An aspartate in a loop between two helices marks this site, with more acidic side chains nearby and a hydrophobic helix face alongside. The target is a putative acyl carrier protein from Pseudomonas, and the binder is an antibody Fv. Every structure and binding outcome here is a model's prediction, and none has been measured in an assay.

Target: MNASVAQTCIESKVIALLSGYFPTSQGKIGRCSRLVEDLNVDSVDVVEIIIMLDEAFNVDLPPYQVEAWNSVSDIIHSVAAARGA

Starting Fv: VH: EVQLQQSGTVLARPGASVKMSCEASGYTFTRRRIHWVKQRPGQGLEWIGAIQPINGATSYIQKFKGKAKLTAVTSTTSVYMELSSLTNEDSAVYYCTLGLQSQTRDYWGQGTLVTVSA VL: EIVLTQSPVTLSVTPGDSVSLSCRASRDISFFLHWFQQTSHESPRLLIKYFAILASGIPSRFSGSGSGTDFTLSINSVETEDFGMYFCQQFYSEEYTFGGGTKLEIK

In silico complex, binder last:
């Protein structure tokens, strides 16, 4: 099973999408970047990010997971979980 | 383009069961949940439940637990809903849809009319 | 169960009027609300997603606002094809619910 490779591909794509969404002045985005504290994410941003992820990965992200997002790592894990099965 | 084609009108007697179908064509059937919605004449919309076709996982609103049963057949890209112990309250149009959580686009079947009469 | 209360039940207007439709949730549902339109005997269609984002192909005279528990659908200058039913729907919980609907009818 190539679960580790699949997770790394999801991580890379999520980071690339987020890096394209935020201005370059925001600095380098990584899995440990905090959504509010580092990226200044607000509720409009969350909606746009969900739409972007749906288009890129064809996933449904449950509200309870979205509401628990604090870092990019949380987003990656939510996408990975939705892609499983 | 995604299309949801539903089975035709059903005439049934009280106490019987009915099984209706929703066939998806076009694309990516197995990763999206298919939702079912009831609409009695002149009434609003009622969510019945949903099925994840890839693994068969279902959810239902409490009112329809034991009343509705959702199944999926991936080889024909079809979802089925069976309603049991029919009463006049079950006379309605039933829609299948991809649109209730989807952030991209909604797709609705054309509806299946069920009429329950003696 | 999250209850969505729509008001008014019926809104009678003349084409060209501007209107607002209300949807109130029984608890905070953040931004997890859709608006659907159902005209004539056709299937419903998505009008506004995530309370405020127009669905593909929906005219700009439609707009949505609100958050939390209070949501509004606005139609600026109603046109004859707009008459019909409007439903709000929450997807915050795993048990989805619709509002009771608002009927927009010609005066």
């Amino acid at each position: 099973m190539n679960a580790s490779v699949a997770q790394t591909c999801i991580e890379s794509k999520v980071i690339a999408l987020l890096s394209g969404y935020f201005p370059t002045s925001q600095g380098k985005i990584g899995r440990c970047s905090r959504l509010v504290e580092d990226l200044n994410v607000d509720s409009v941003d969350v909606v746009e990010i969900i739409i972007m992820l749906d288009e890129a990965f064809n996933v449904d992200l449950p509200p309870y997971q979205v509401e628990a997002w604090n870092s990019v790592s949380d987003i990656i894990h939510s996408v990975a979980a939705a892609r499983g099965a | 383009e995604v299309q949801l084609q539903q089975s035709g009108t059903v005439l049934a007697r009280p106490g019987a069961s009915v099984k209706m179908s929703c066939e998806a064509s076009g694309y990516t059937f197995t990763r999206r949940r298919i939702h079912w919605v009831k609409q009695r004449p002149g009434q609003g919309l009622e969510w019945i439940g949903a099925i994840q076709p890839i693994n068969g996982a279902t959810s239902y609103i409490q009112k329809f637990k034991g009343k509705a049963k959702l199944t999926a057949v991936t080889s024909t890209t079809s979802v089925y809903m069976e309603l049991s112990s029919l009463t006049n309250e079950d006379s309605a149009v039933y829609y299948c849809t991809l649109g209730l959580q989807s952030q991209t686009r909604d797709y609705w079947g054309q509806g299946t009319l069920v009429t329950v009469s003696a | 169960e999250i209850v969505l209360t729509q008001s008014p039940v019926t809104l009678s207007v003349t084409p060209g009027d501007s209107v607002s439709l209300s949807c109130r949730a029984s608890r905070d549902i953040s931004f997890f609300l859709h608006w659907f339109q159902q005209t004539s005997h056709e299937s419903p269609r998505l009008l506004i997603k995530y309370f405020a984002i127009l669905a593909s192909g929906i005219p700009s005279r439609f707009s949505g606002s609100g958050s939390g528990t209070d949501f509004t659908l606005s139609i600026n200058s109603v046109e004859t094809e707009d008459f019909g039913m409007y439903f709000c729907q929450q997807f915050y919980s795993e048990e989805y619910t619709f509002g009771g609907g608002t009927k927009l009818e010609i005066k």

Binder residues are marked VH or VL and numbered sequentially along each chain; unmarked residues belong to the target. At the start, VH faces Asp60, the aspartate in question, along with Asp54 and Asn58. VL covers Val46, Val47 and Ile50 and reaches Pro63 and Glu67. Each mutant is compared with the baseline, the best design so far.

## Mutant 1

VH Gln101→Asn shortens a CDR-H3 residue resting on Asp60, and VL Tyr92→Leu replaces a CDR-L3 ring that lies against Glu67 and hydrogen-bonds to it. In silico, the pair should lower affinity, so the baseline stays. The complex cannot be placed with confidence, and either change could be responsible.

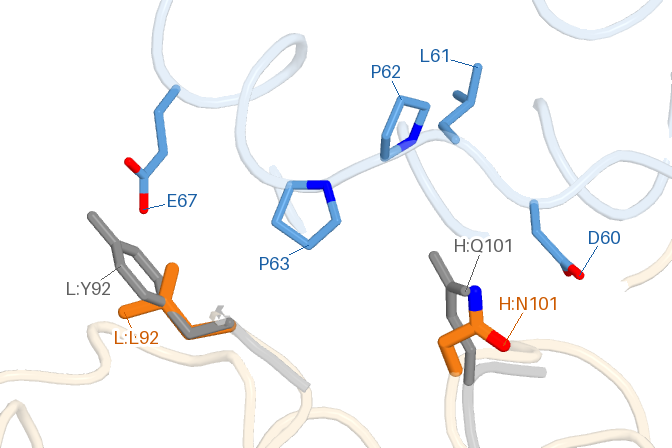
VH Gln101→Asn and VL Tyr92→Leu near Asp60 and Glu67, with old side chains gray, new ones orange and target residues blue. Each close-up shows one of several predicted models, with close polar atoms joined by dashes; some don't hold up in repeat predictions, and the text doesn't count them.

## Mutant 2

VL Tyr92→Leu returns with VL Tyr50→Asp, which replaces a CDR-L2 ring lying on Val47 and Ile50. For this pair, the model expects binding to fall sharply, and neither change is kept. No reliable pose emerges, but a carboxylate is plausibly a poor cover for hydrocarbon, since burying it sheds water without supplying a polar partner.

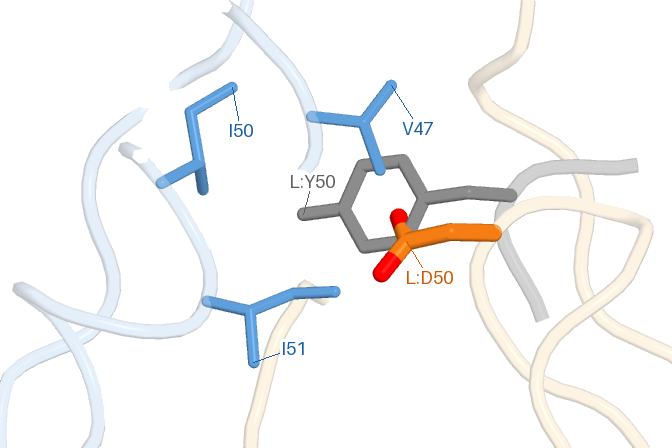
VL Tyr50→Asp beside Val47, Ile50 and Ile51.

## Mutant 3

Two changes fall in CDR-H1: VH Arg31→Tyr, whose original charge sits near the equally positive Arg83, and VH Arg33→Trp, where the arginine only grazes Asp60. In this binder, they are predicted to boost binding, and both enter the baseline.

The tyrosine settles against Val59, Ala82 and Arg83 and forms a backbone-to-backbone hydrogen bond with Asn58. The tryptophan lies on Asp60 and bonds to it through its own backbone. Relieved repulsion and closer packing probably both help, though their shares cannot be separated.

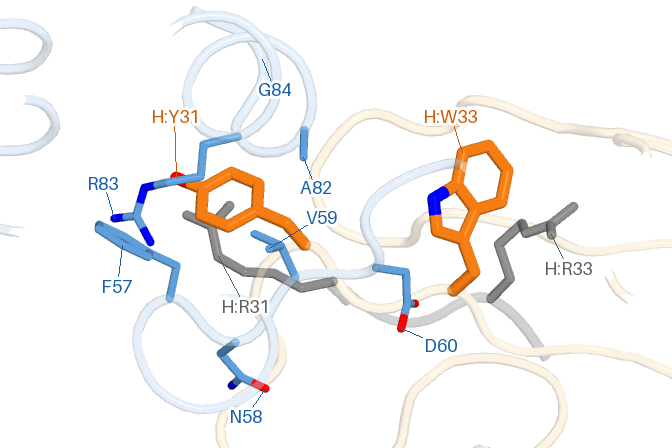
VH Arg31→Tyr and VH Arg33→Trp with Asn58, Val59, Asp60 and Arg83.

## Mutant 4

VH Arg32→Asn replaces a residue that spans Asp54 to Asp60 and forms salt bridges with Glu55 and Asp60. VH Thr104→Arg replaces a hydrogen-bond partner of Glu55. In silico, these changes should leave affinity about the same, and they are not adopted.

The asparagine hydrogen-bonds to Asp54, Asp60 and the Asn58 backbone, while the new arginine leans on Glu55. Neutral bonds may stand in for salt bridges here, or moving the positive charge to CDR-H3 may compensate.

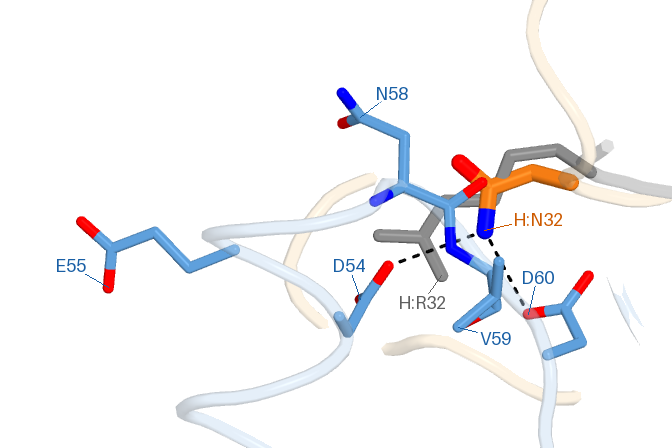
VH Arg32→Asn among Asp54, Glu55, Asn58 and Asp60.

## Mutant 5

VH Thr28→Asp alters a CDR-H1 residue with no lasting target contact, and VL Tyr92→Leu again removes the ring bonded to Glu67. For this combination, the model expects binding to rise, and both changes are carried forward.

The backbone of VH Asp28 bonds to Asn58, while the leucine only brushes Pro63 and Glu67. VH Arg32 gains a salt bridge to Asp54 and VH Ser102 a bond to the Leu61 backbone, although VH Tyr31 loses its Asn58 bond and Ala82 contact. The gain may reflect better-seated VH loops. VL Tyr92 appears dispensable here, which shifts suspicion in mutants 1 and 2 toward the accompanying changes.

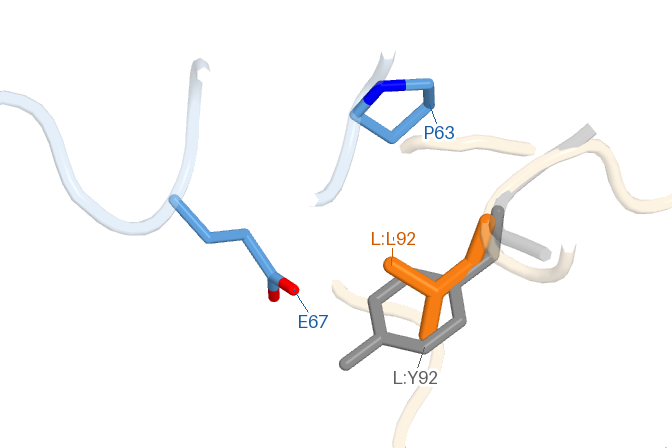
VL Tyr92→Leu near Pro63 and Glu67.

## Mutant 6

VH Tyr31→Lys removes the ring from Val59 and Arg83, and VH Ser102→Asn enlarges the CDR-H3 residue bonded to the Leu61 backbone. In this binder, the pair is predicted to reduce binding greatly and is discarded.

The lysine bonds to the Arg83 backbone, and the asparagine trades the Leu61 bond for contact with Ile50. VH Asp28 also loses Asn58. Lost ring packing and renewed positive charge near Arg83 are likely costs.

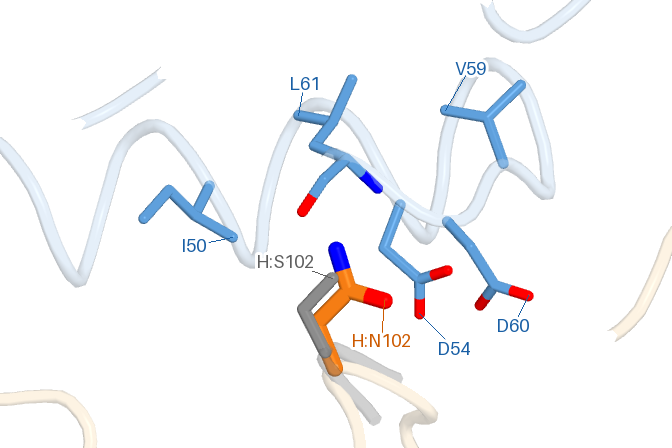
VH Ser102→Asn with Ile50, Asp60 and Leu61.

## Mutant 7

The same positions now receive VH Tyr31→Asn and VH Ser102→Lys, replacing the contacts with Val59, Arg83 and Leu61. In silico, this should lower affinity steeply, and the baseline stands.

The asparagine bonds to the Asn58 backbone. The lysine keeps the Leu61 bond and lies against Ile50, but VH Trp33 no longer packs on Asp60. Since VH position 31 is neutral this time, the missing ring or crowding at VH position 102 better explains both mutants.

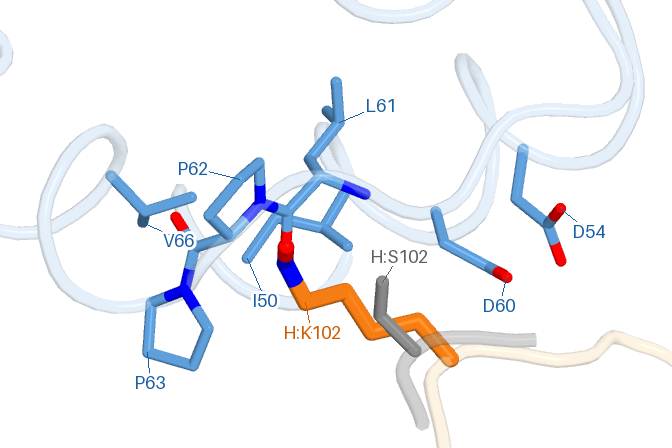
VH Ser102→Lys with Ile50, Asp60 and Leu61.

## Mutant 8

VH Asp28→Ser changes the residue whose backbone bonds to Asn58, and VL Ile53→Trp enlarges a CDR-L2 side chain that skims Val47 and Ile51. For these changes, the model expects binding roughly to hold, and neither is retained.

The tryptophan spreads over Val44, Val47, Glu48 and Ile51, but the serine scarcely reaches Asn58 and VH Ser102 loses its Leu61 bond. Extra packing may simply offset lost hydrogen bonds.

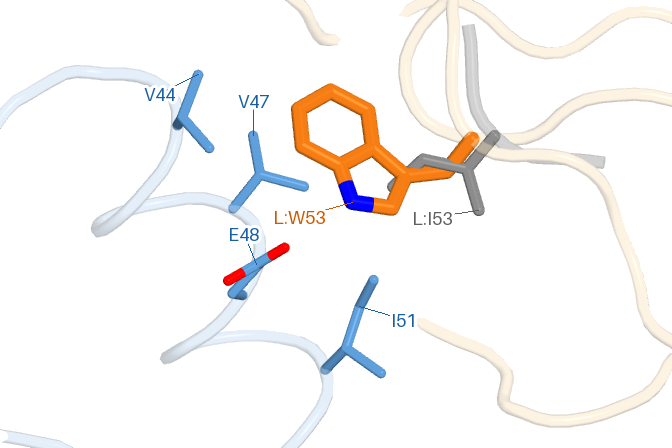
VL Ile53→Trp with Val44, Val47, Glu48 and Ile51.

## Mutant 9

VH Tyr31→Asp puts an acid in place of the ring on Val59 and Arg83, while VL Phe91→Ile changes a CDR-L3 residue that grazes Pro63. In this binder, the pair is predicted to weaken binding greatly, so it is dropped.

The isoleucine remains peripheral. The aspartate makes no salt bridge with Arg83 and only brushes Asn58, while VH Asp28, VH Arg32 and VH Trp33 all lose hydrogen bonds. This suggests that the tyrosine helps seat the whole of CDR-H1.

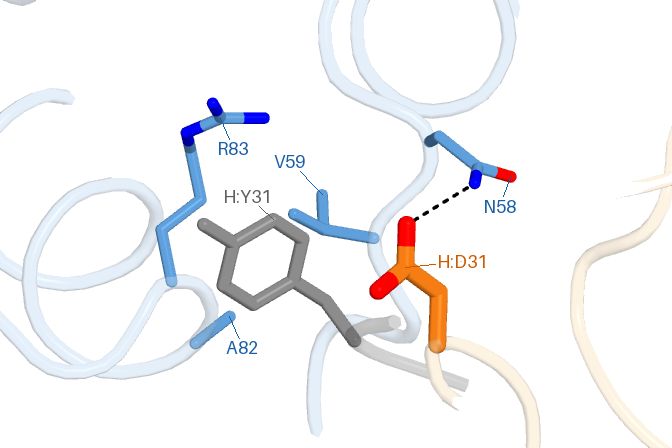
VH Tyr31→Asp with Asn58, Val59, Ala82 and Arg83.

## Mutant 10

VH Gln52→His changes a CDR-H2 residue in glancing contact with Ala82, and VL Ile29→Val trims a CDR-L1 residue with no steady target contact. In silico, they should raise affinity, and both join the baseline. Neither new residue touches the target consistently, so the contacts do not explain the gain.

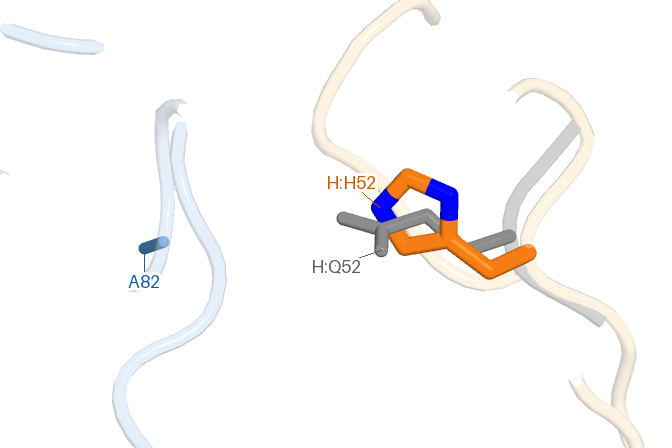
VH Gln52→His near Ala82.

## Mutant 11

VH Ser102→Gln lengthens the partner of the Leu61 backbone, and VL Glu94→Tyr replaces a CDR-L3 residue skimming Tyr64. For this pair, the model expects binding to fall, leaving the baseline unchanged.

The glutamine keeps the Leu61 bond and adds packing on Ile50, Asp60 and Leu61, while the tyrosine only brushes Pro62 and Tyr64. VH Thr104 loses contact with Ile51. As in mutants 6 and 7, a larger residue at VH position 102 may disturb the loop's fit.

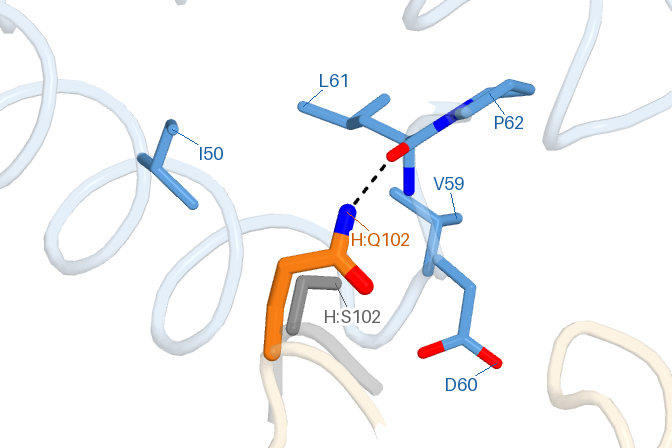
VH Ser102→Gln with Ile50, Asp60 and Leu61.

## Mutant 12

VL Phe32→Asp replaces a CDR-L1 ring lying on Pro63, Val66 and Glu67, and VL Tyr50→Asn replaces the ring on Val47. In this binder, they are predicted to cut binding sharply, and both are rejected. The model finds no trustworthy pose. Small polar groups probably cover these hydrophobic surfaces poorly, and the aspartate may also repel Glu67.

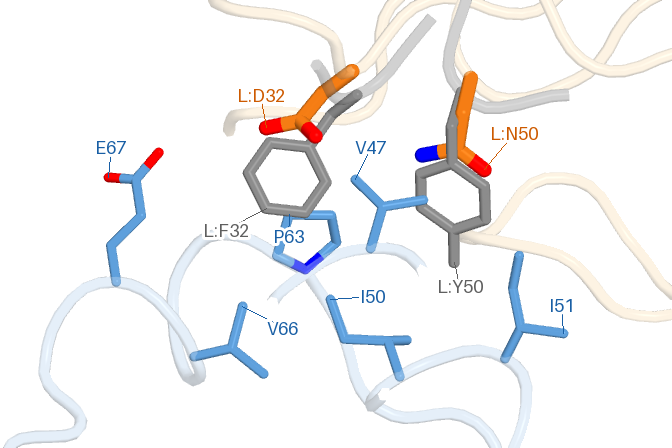
VL Phe32→Asp and VL Tyr50→Asn with Val47, Pro63, Val66 and Glu67.

## Mutant 13

VH Arg32→Tyr replaces the residue that bridges Asp54 and Asp60 and bonds to Asn58 and the Val59 backbone. VL Leu92→Thr alters a light contact with Pro63 and Glu67. In silico, affinity should drop steeply, so the baseline is kept.

The threonine stays marginal. The tyrosine bonds to Asp54 and rests on Asn58 and Asp60, but the salt bridges disappear, as do the bonds from VH Asp28 and VH Ser102. Given mutant 4, a rigid ring may fit this polar cluster badly, or the positive charge may be missed when nothing replaces it.

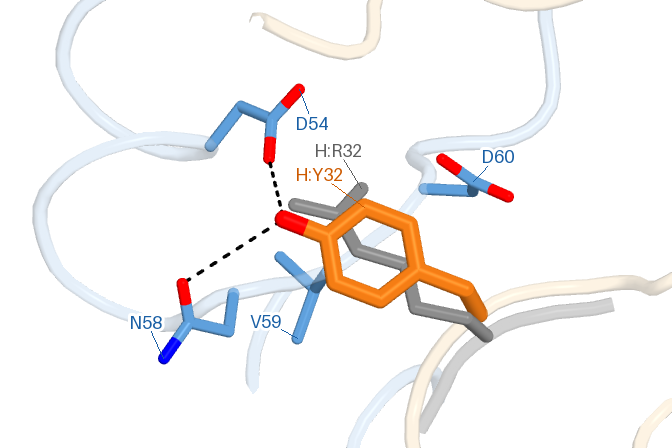
VH Arg32→Tyr among Asp54, Asn58, Val59 and Asp60.

## Mutant 14

VH Tyr27→Phe removes the hydroxyl from a CDR-H1 residue that touches and hydrogen-bonds to Asn58. VL Ser30→Tyr enlarges a CDR-L1 residue grazing Glu67. For these changes, the model expects binding to decline, and they are set aside.

The new tyrosine lies against Glu67, but the phenylalanine loses steady contact with the target. VH Ser102 and VH Thr104 also give up bonds to Leu61 and Asp54. The hydroxyl may be a useful anchor, though the VL change could also shift the fit.

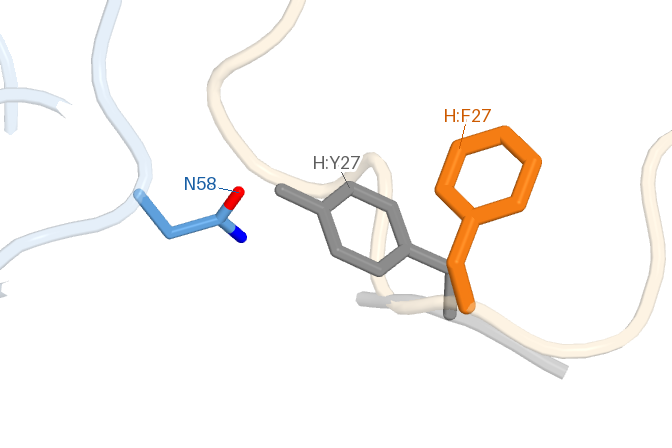
VH Tyr27→Phe near Asn58.

## Mutant 15

VH Tyr31→Arg restores the starting residue in place of the ring on Val59 and Arg83. VH Thr104→Gly removes a side chain that rests on Ile51, Asp54 and Glu55 and bonds to Asp54. In this binder, the pair is predicted to reduce binding greatly and is not kept.

The arginine again sits near Arg83, the glycine makes no lasting contact, and VH Tyr27 and VH Asp28 both let go of Asn58. Repulsion and lost packing probably combine.

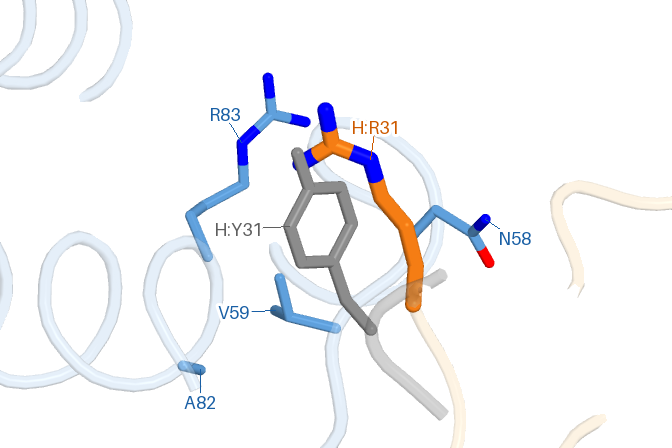
VH Tyr31→Arg with Asn58, Val59 and Arg83.

## The final design

The best design is mutant 10, with a confidently modelled interface and much stronger predicted binding than the start. It carries VH Thr28→Asp, VH Arg31→Tyr, VH Arg33→Trp, VH Gln52→His, VL Ile29→Val and VL Tyr92→Leu.

Final Fv: VH: EVQLQQSGTVLARPGASVKMSCEASGYDFTYRWIHWVKQRPGQGLEWIGAIHPINGATSYIQKFKGKAKLTAVTSTTSVYMELSSLTNEDSAVYYCTLGLQSQTRDYWGQGTLVTVSA VL: EIVLTQSPVTLSVTPGDSVSLSCRASRDVSFFLHWFQQTSHESPRLLIKYFAILASGIPSRFSGSGSGTDFTLSINSVETEDFGMYFCQQFLSEEYTFGGGTKLEIK

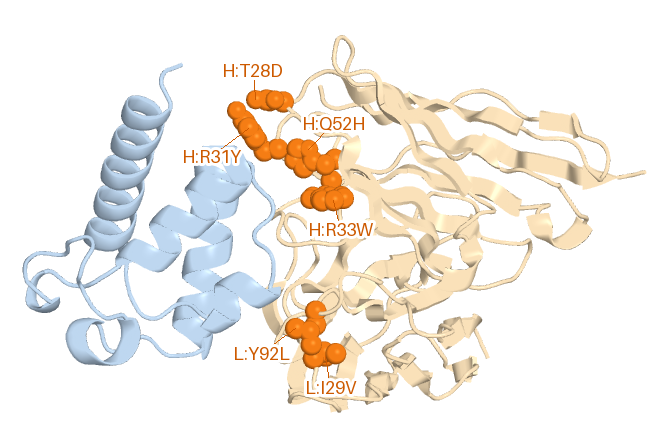
The whole final complex, with the target pale blue, the binder pale orange and side chains that differ from the start as orange spheres.

## What the target wants

Because every mutant pairs changes, preferences at single positions are inferences. Along the Asn58 to Leu61 loop, the predictions favor aromatic packing combined with hydrogen bonds: VH Tyr31 against Val59 and Arg83, VH Trp33 and VH Gln101 on Asp60, and VH Tyr27 and the VH Asp28 backbone at Asn58. Between Asp54 and Asp60, VH position 32 suits arginine, with asparagine tolerated alongside VH Arg104. In CDR-H3, they favor a small serine at VH position 102 for the Leu61 backbone and a side chain at VH position 104 that reaches Asp54 or Glu55.

The hydrophobic surfaces are covered by rings: VL Phe31 and VL Tyr50 around Val47, and VL Phe32 on Pro63 and Val66. The predictions argue against small polar replacements at VL positions 32 and 50, charged or small polar residues at VH position 31, tyrosine at VH position 32, and extra bulk at VH position 102. Added packing appears to offer little when it comes with the loss of the VH hydrogen bonds.